Researcher: How does an antibody grip a helical surface where acidic side chains, which favor water or polar partners, lie beside a hydrophobic patch? That is the problem at this site on a protostome CCR4-NOT transcription complex subunit 3 like protein.

The target sequence is: MQIRREIERCLKKVSEGVETFEDIWQKVHNATNTNQKEKYEADLKKEIKKLQRLRDQIKTWMASIKN

The starting antibody Fv is: VH: QVQLVQSGAEVKKPGSSVKVSCKASGGSLSNSRVSWVRQAPGQGLEWMGWISVRRGRTNYAQKFQGRVIITADESSNTAYMELNSLKSEDTAVYYCAKEDFDFTISDELIIYYYLAIWGQGTMVTVSS VL: DIVLTQTPLSLPVSLGDQASISCRSSQSLLDGDGDNYLHWYLQKPGQSPKLLIYKASNRASGVPDRFSGSGSGTDFTLKISRVEAEDLGVYFCSQSNGYLPYTFGAGTKLELK

The predicted pose of the binder on its target:
């Protein structure tokens, strides 16, 4: 498996995830009722966890090619 | 490696409008912000606004609110800046810049943006 | 708006000198998790600006290690350990708080004596 190609694929996913996070963040701040706000806050938490996994995976791959 | 190529220099009369293009190659703008920054002759840098290309969200500096329109066409990988009601004070080099980011995660996600890649600049001269 | 004040505005040097450029912010740039929203750009004569340092101390790709950034909160410094001819130009500090307009310092011109 080409580790560099996997890193590039994950970096693209990180960029897309940041834009998705910013969209959801805006929806939380524009929400007009409590149920809607809670749904978007849950969606934010899911997106943050996804970004965290992607960063951890990239760090692992970067460490493996450093040597 | 992303490169930004801007449209050519323009000479405009007061009261008219200008639209500058910024085309990316070597990478997509879709998941990026593009900022526009201008520099009057012999002066410093002045941020005008950004666009989130795929999402269409914009943020304009208050000084330009109502006069600037920043747009993007994802399919052509091109961002645009239009400045209306031109004055002689708008004579400047106009730059586009692709933003990059870093982020940290603790209890919240914090995103840090910076102007990573700049276009070559477009001179706009406003004179009667 | 956050005002960034650079000193000096002009910095004459000889090749091989050390150079030090200051940027002071009207508000703390240490928001969030302890990182600083302060970046440095170099504009060489006749060229567009180029990213040099992001988040106060991180060198951008391809930037030589003779460039270093330091500071936190309101006081930041860019140092060049040994000035080379390719380093001449105007240095700008900038801040990009995601909720406020991005702003730039007035610039510091690094030039030969």

Modeller: In the starting model, heavy R33, R55 and R57 meet the acidic cluster of target E19, E22 and D23, while CDR-H3 covers target V14, V18, F21, I48 and L51. Every structure and effect on binding here is computed, reflecting a prediction model's assessment of the interface, and none is measured. Numbering runs sequentially along each chain, without an antibody numbering scheme.

Researcher: What does heavy F103W do?

Modeller: Heavy F103, in CDR-H3, rests against target V14, L51 and R55. The swap is a predicted loss. The mutant has no reliable pose, but the larger indole may be hard to accommodate.

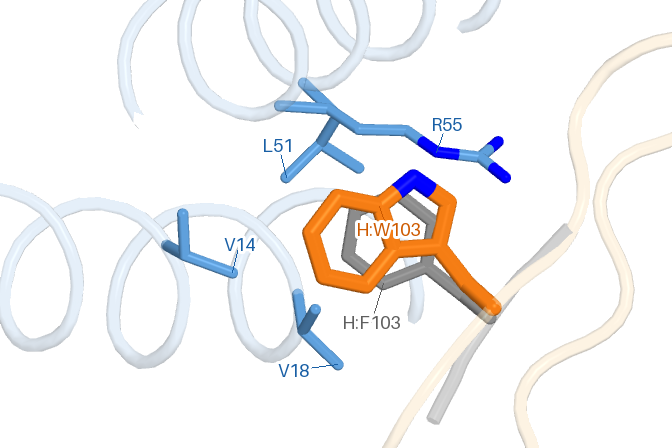
Heavy F103W near target V14, V18, L51 and R55, with the old side chain gray, the new one orange and target residues blue. Dashes in these pictures mark polar contacts in a single prediction; the description keeps to bonds found in a majority of the models.

Researcher: And heavy N31E+T104D?

Modeller: Heavy N31, in CDR-H1, touches target S15 and E16, while heavy T104 grazes target R55. The pair ranks lower than the start. Its placement is uncertain; added negative charge near an acidic surface is a plausible cause.

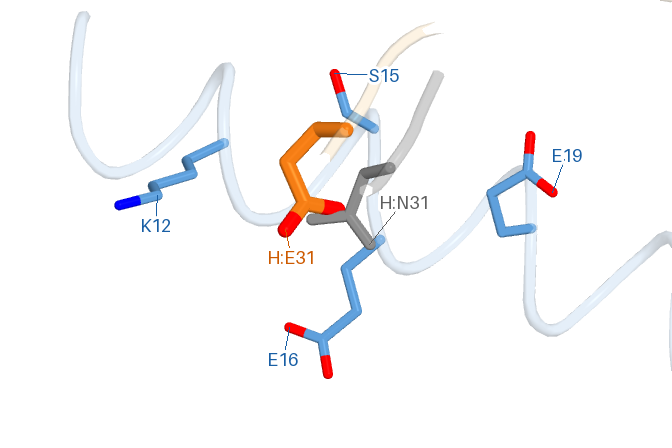
Heavy N31E beside target K12, S15, E16 and E19.

Researcher: What about heavy Y113V?

Modeller: This CDR-H3 tyrosine lies against target E22 and hydrogen-bonds to it. The swap is predicted to impair binding. No dependable pose emerges, though valine's short reach and lack of a side-chain donor could explain the result.

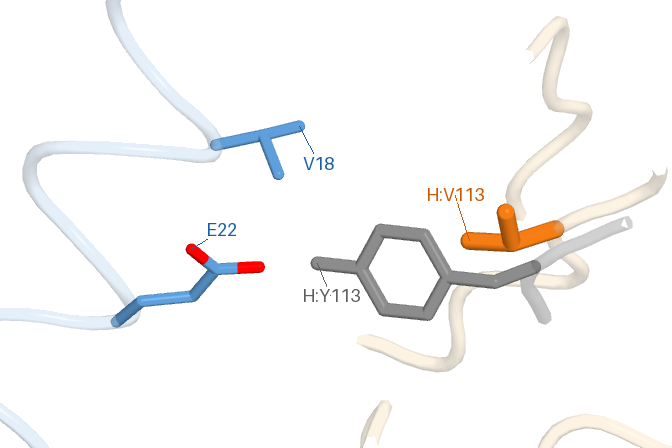
Heavy Y113V with target V18 and E22.

Researcher: Suppose the mutant is heavy R33V+F103W.

Modeller: Heavy R33, in CDR-H1, forms a salt bridge with target E22, and heavy F103 covers target V14, L51 and R55. The predicted loss is large, and the pose is unresolved. Since the tryptophan alone costs less, removing the arginine probably adds to the damage.

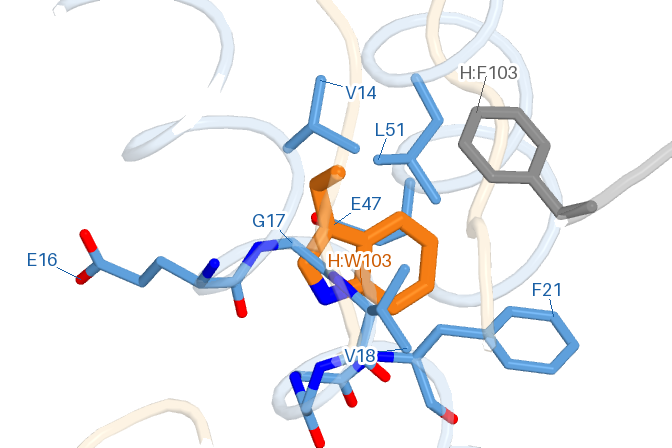
Heavy F103W, overlaid on the earlier design's pose, near target V14, V18, F21 and L51.

Researcher: How does heavy R33Y+F101W fare?

Modeller: Heavy R33 pairs with target E22, and heavy F101, in CDR-H3, contacts target V14, S15 and V18. This mutant ranks far lower and cannot be placed confidently. Tyrosine cannot supply the salt bridge, and tryptophan may crowd the helix, but their effects are not separated.

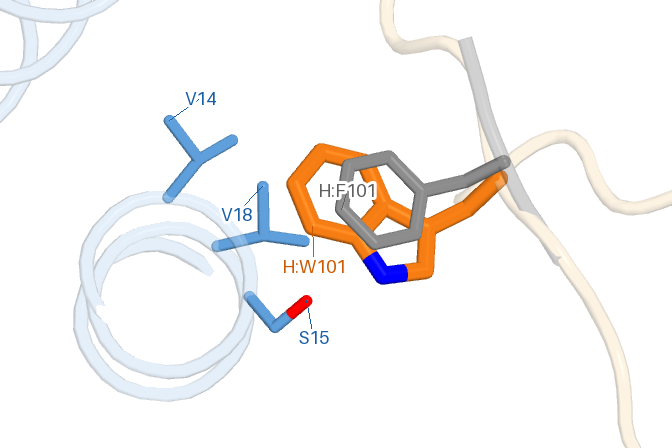
Heavy F101W, overlaid on the earlier design's pose, with target V14, S15 and V18.

Researcher: What happens with heavy F103V+L109V?

Modeller: Heavy F103 meets target V14, L51 and R55; heavy L109, in the same loop, meets target F21 and I48. The pair is a predicted gain and becomes the best design so far. Heavy V103 touches target V18, while heavy V109 keeps the leucine's partners and adds target L51. The backbones of heavy I105 and S106 gain hydrogen bonds to target R55 and Q52, respectively, although heavy F101 leaves target V14. The smaller side chains may together let the loop settle closer.

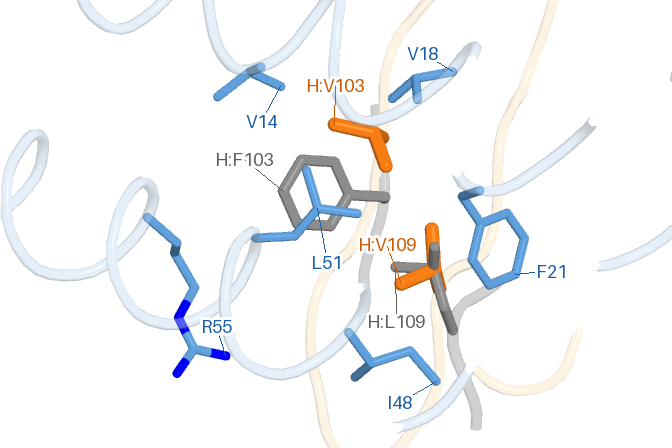
Heavy F103V+L109V among target V14, V18, F21, I48, L51 and R55.

Researcher: On that background, what does heavy I111V+Y113H do?

Modeller: Heavy I111, also in CDR-H3, sits on target V18, F21 and E22, and heavy Y113 now only brushes target V18, E19 and E22. The mutant outperforms its parent in silico, so both swaps carry forward. Valine keeps the isoleucine's contacts, and histidine lies against target E22 with a hydrogen bond. Elsewhere, target E19 trades its salt bridge from heavy R57 to heavy R55, and light Y99 reaches target H29. A compact donor may suit the adjusted loop, though neither swap is tested alone.

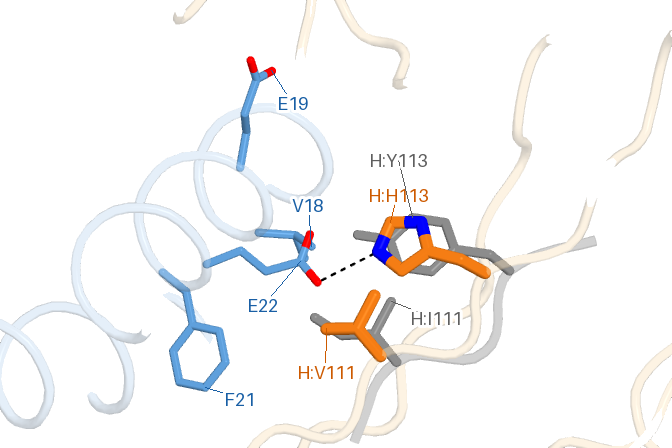
Heavy I111V+Y113H facing target V18, E19, F21 and E22.

Researcher: And heavy V109I+V111L?

Modeller: Heavy V109 contacts target F21, I48 and L51, and heavy V111 contacts target V18, F21 and E22. The pair is expected to reduce affinity sharply. Without a trustworthy pose, I can only suggest that the added bulk overfills the space around target F21.

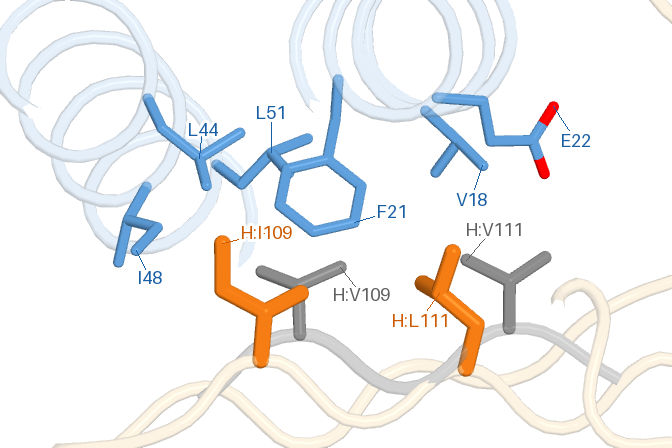
Heavy V109I+V111L near target V18, F21, E22, I48 and L51.

Researcher: What about heavy I105Q + light Y99M?

Modeller: Heavy I105 nestles against target L51, Q52 and R55, its backbone bonded to that arginine. Light Y99, in CDR-L3, touches target W25 and H29. A large predicted loss follows, with no settled pose. Polar glutamine may suit the packing site poorly, though the methionine could contribute.

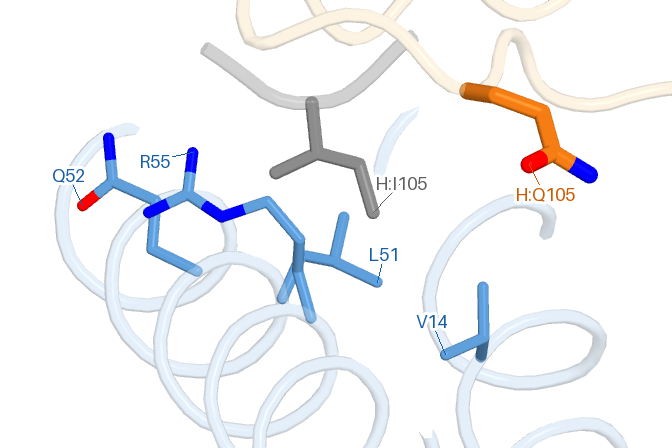
Heavy I105Q, overlaid on the earlier design's pose, with target V14, L51, Q52 and R55.

Researcher: How does heavy S52Y compare?

Modeller: This CDR-H2 serine hydrogen-bonds to target E19 in the starting model but has no consistent partner in the best design so far. The swap is predicted to improve binding and is kept. Tyrosine lies across target E16 and E19 and hydrogen-bonds to the former, which also gains contacts with heavy N31 and R54. Its longer reach seems to outweigh the salt bridges heavy R55 loses to target E19 and D23.

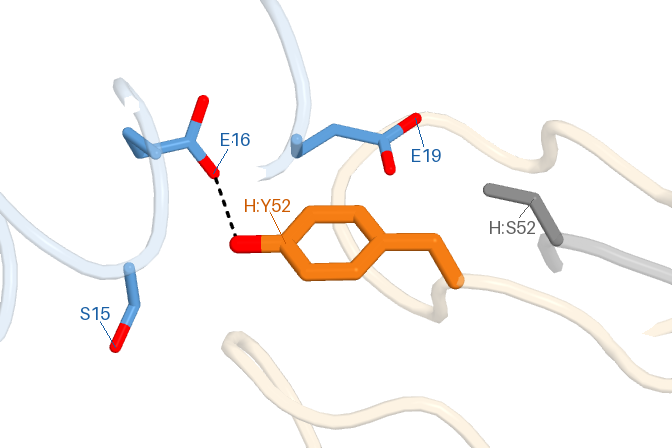
Heavy S52Y beside target S15, E16 and E19.

Researcher: From there, what does heavy Y52L+V109S do?

Modeller: Heavy Y52 engages target E16 and E19, while heavy V109 covers target F21, I48 and L51. The mutant underperforms badly in silico. Its pose is uncertain, but leucine lacks the hydroxyl and serine offers little nonpolar surface, so either could be responsible.

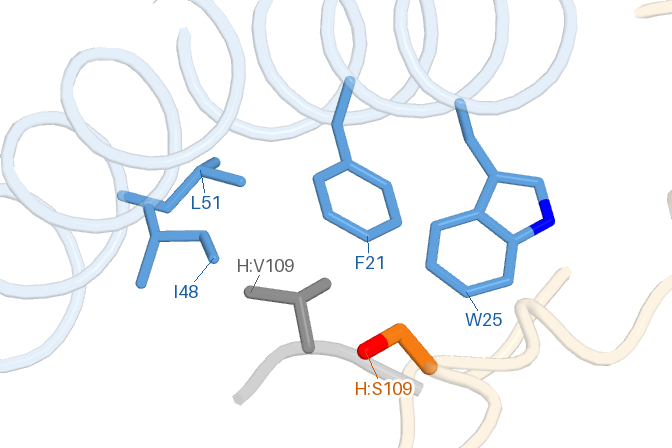
Heavy V109S, overlaid on the earlier design's pose, near target F21, W25, I48 and L51.

Researcher: And heavy I105L+V111I?

Modeller: Heavy I105 rests on target L51, Q52 and R55, and heavy V111 on target V18, F21 and E22. This pair ranks far lower. Both new side chains keep those partners, yet the backbone hydrogen bonds from heavy I105 and S106 disappear. Altered side-chain shape may nudge the loop out of register.

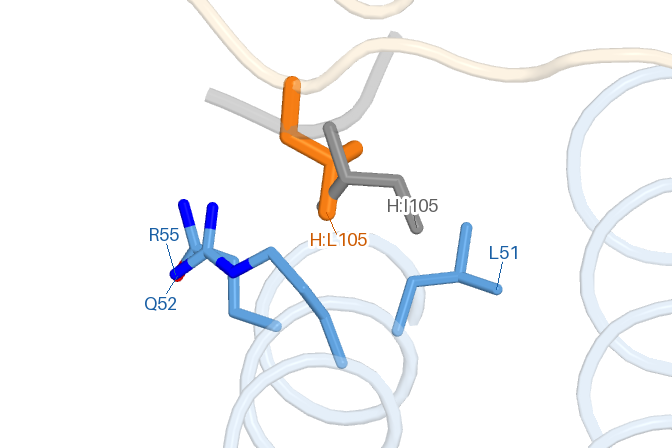
Heavy I105L against target L51, Q52 and R55.

Researcher: What does light Y99F change?

Modeller: The tyrosine leans on target W25 and H29. Predicted binding is essentially unchanged, so tyrosine stays. Phenylalanine retains target W25 but not H29, suggesting that the hydroxyl contributes little.

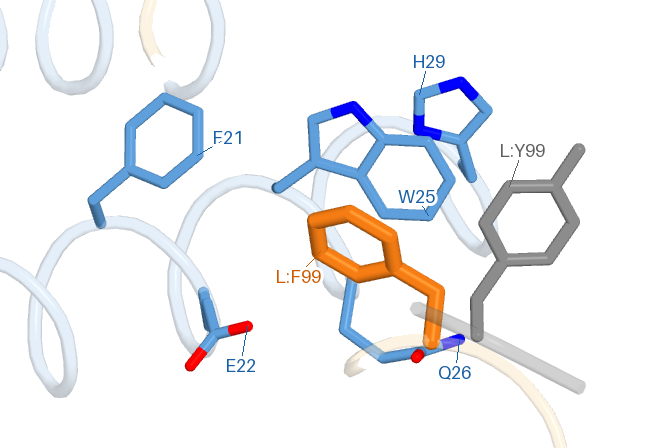
Light Y99F with target F21, E22, W25, Q26 and H29.

Researcher: How about heavy F101Y+I105L?

Modeller: Heavy F101 touches target S15 and V18; heavy I105 touches target L51, Q52 and R55. The pair is predicted to impair binding severely. The pose shifts: the new tyrosine hydrogen-bonds to target S15 in place of the earlier packing, leucine loses target Q52, and heavy N31 and Y52 lose their hydrogen bonds to target E16. The new bond apparently cannot repay that wider disruption.

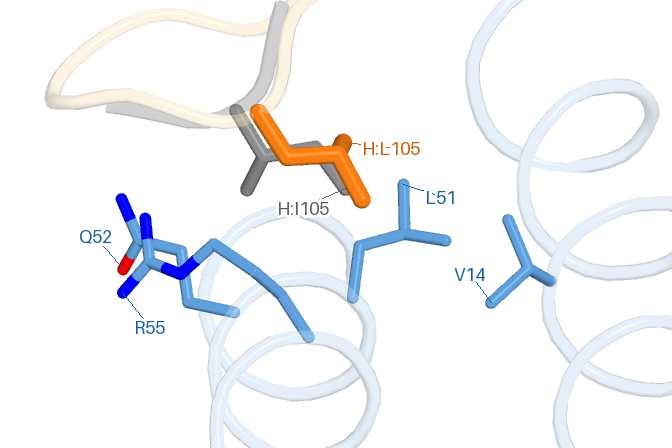
Heavy I105L near target V14, L51, Q52 and R55.

Researcher: What happens with heavy I105P+S106T?

Modeller: These neighbors hydrogen-bond through their backbones to target R55 and Q52, respectively, and the isoleucine also supplies packing. The result is a large predicted loss, without a credible pose. Proline restricts the backbone and threonine adds a branch beside it, so the loop may no longer take the same shape.

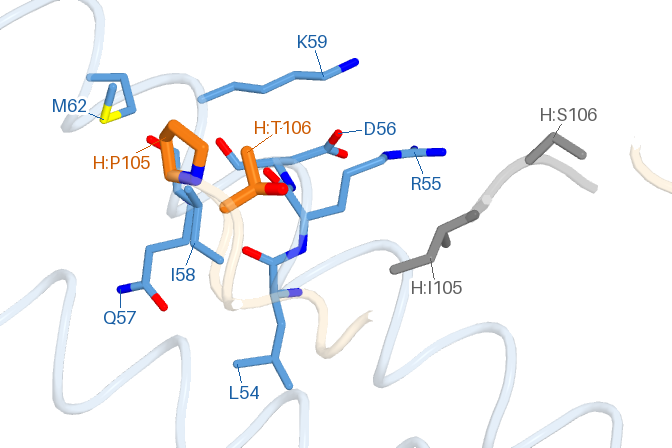
Heavy I105P+S106T, overlaid on the earlier design's pose, near target L54, R55, D56, I58 and K59.

Researcher: And light Y99R?

Modeller: Light Y99 contacts target W25 and H29. The mutant ranks about level with the best design so far and is not adopted. Arginine still lies against target W25, so an aromatic ring seems dispensable here.

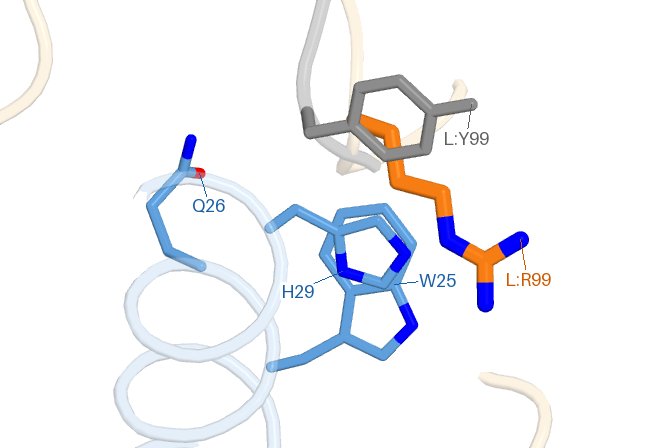
Light Y99R beside target W25, Q26 and H29.

Researcher: What about heavy I105L+S106G?

Modeller: Heavy I105 fits against target L51, Q52 and R55, and the heavy S106 backbone bonds to target Q52. These swaps are expected to reduce affinity greatly. Leucine keeps target L51 and R55, including the backbone bond, but glycine only skims target Q52. Heavy V109 also loses target L51, and heavy V111 loses target F21, suggesting a loosened loop. Every mutant containing heavy I105L ranks far lower, though none isolates it.

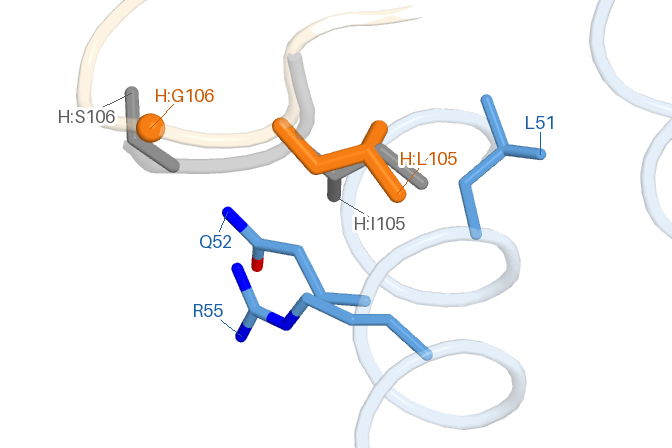
Heavy I105L+S106G facing target L51, Q52 and R55.

Researcher: How does heavy F101L fare?

Modeller: The phenylalanine lies over target S15 and V18. The mutant underperforms in silico. Leucine keeps both partners, so the local contacts do not explain the result. Elsewhere, heavy N31 loses target S15 and E16, while heavy R33 and R57 gain salt bridges. A flat ring may simply fit better.

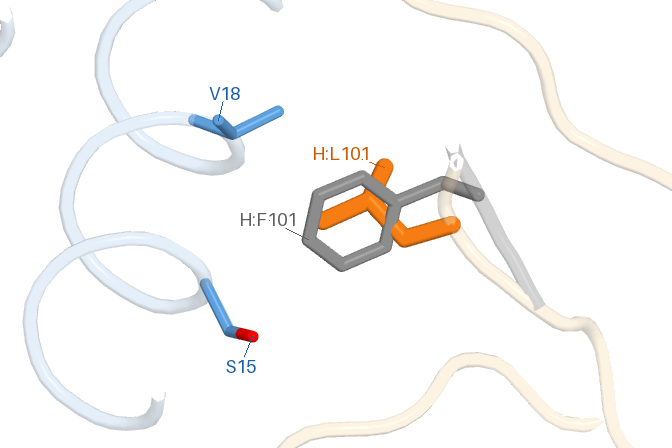
Heavy F101L with target S15 and V18.

Researcher: Which design is best overall?

Modeller: The one carrying heavy S52Y+F103V+L109V+I111V+Y113H, with the light chain unchanged. It ranks far higher than the start, and its predicted interface is moderately confident.

Its sequence is: VH: QVQLVQSGAEVKKPGSSVKVSCKASGGSLSNSRVSWVRQAPGQGLEWMGWIYVRRGRTNYAQKFQGRVIITADESSNTAYMELNSLKSEDTAVYYCAKEDFDVTISDEVIVYHYLAIWGQGTMVTVSS VL: DIVLTQTPLSLPVSLGDQASISCRSSQSLLDGDGDNYLHWYLQKPGQSPKLLIYKASNRASGVPDRFSGSGSGTDFTLKISRVEAEDLGVYFCSQSNGYLPYTFGAGTKLELK

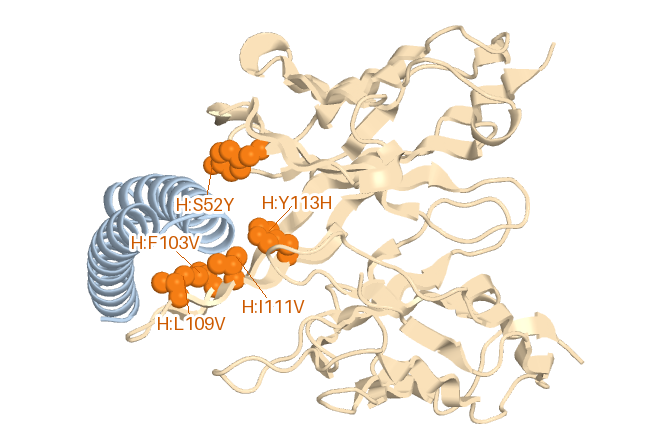
The whole final complex, with the target pale blue, the binder pale orange and side chains that differ from the start as orange spheres.

Researcher: What does this target want from a binder?

Modeller: Along the acidic stretch, the predictions favor positive charges and hydrogen-bond donors. Heavy R33 and H113 serve target E22, heavy Y52 spans target E16 and E19, and heavy N31, R54, R55 and R57 complete the polar network. Of the retained swaps, only heavy S52Y shows a predicted gain on its own.

On the hydrophobic patch, they favor compact valines at heavy 103, 109 and 111, with phenylalanine at heavy 101. Heavy I105 and S106 are best preserved, along with their backbone bonds to target R55 and Q52. Light 99 is more permissive, accepting tyrosine, phenylalanine or arginine against target W25.

The predictions argue against enlarging the CDR-H3 packing residues, making them polar, removing heavy R33, adding acidic side chains at heavy 31 and 104, or putting proline at heavy 105 or glycine at heavy 106. Most of those cautions come from paired swaps, so they apply most firmly to the combinations described.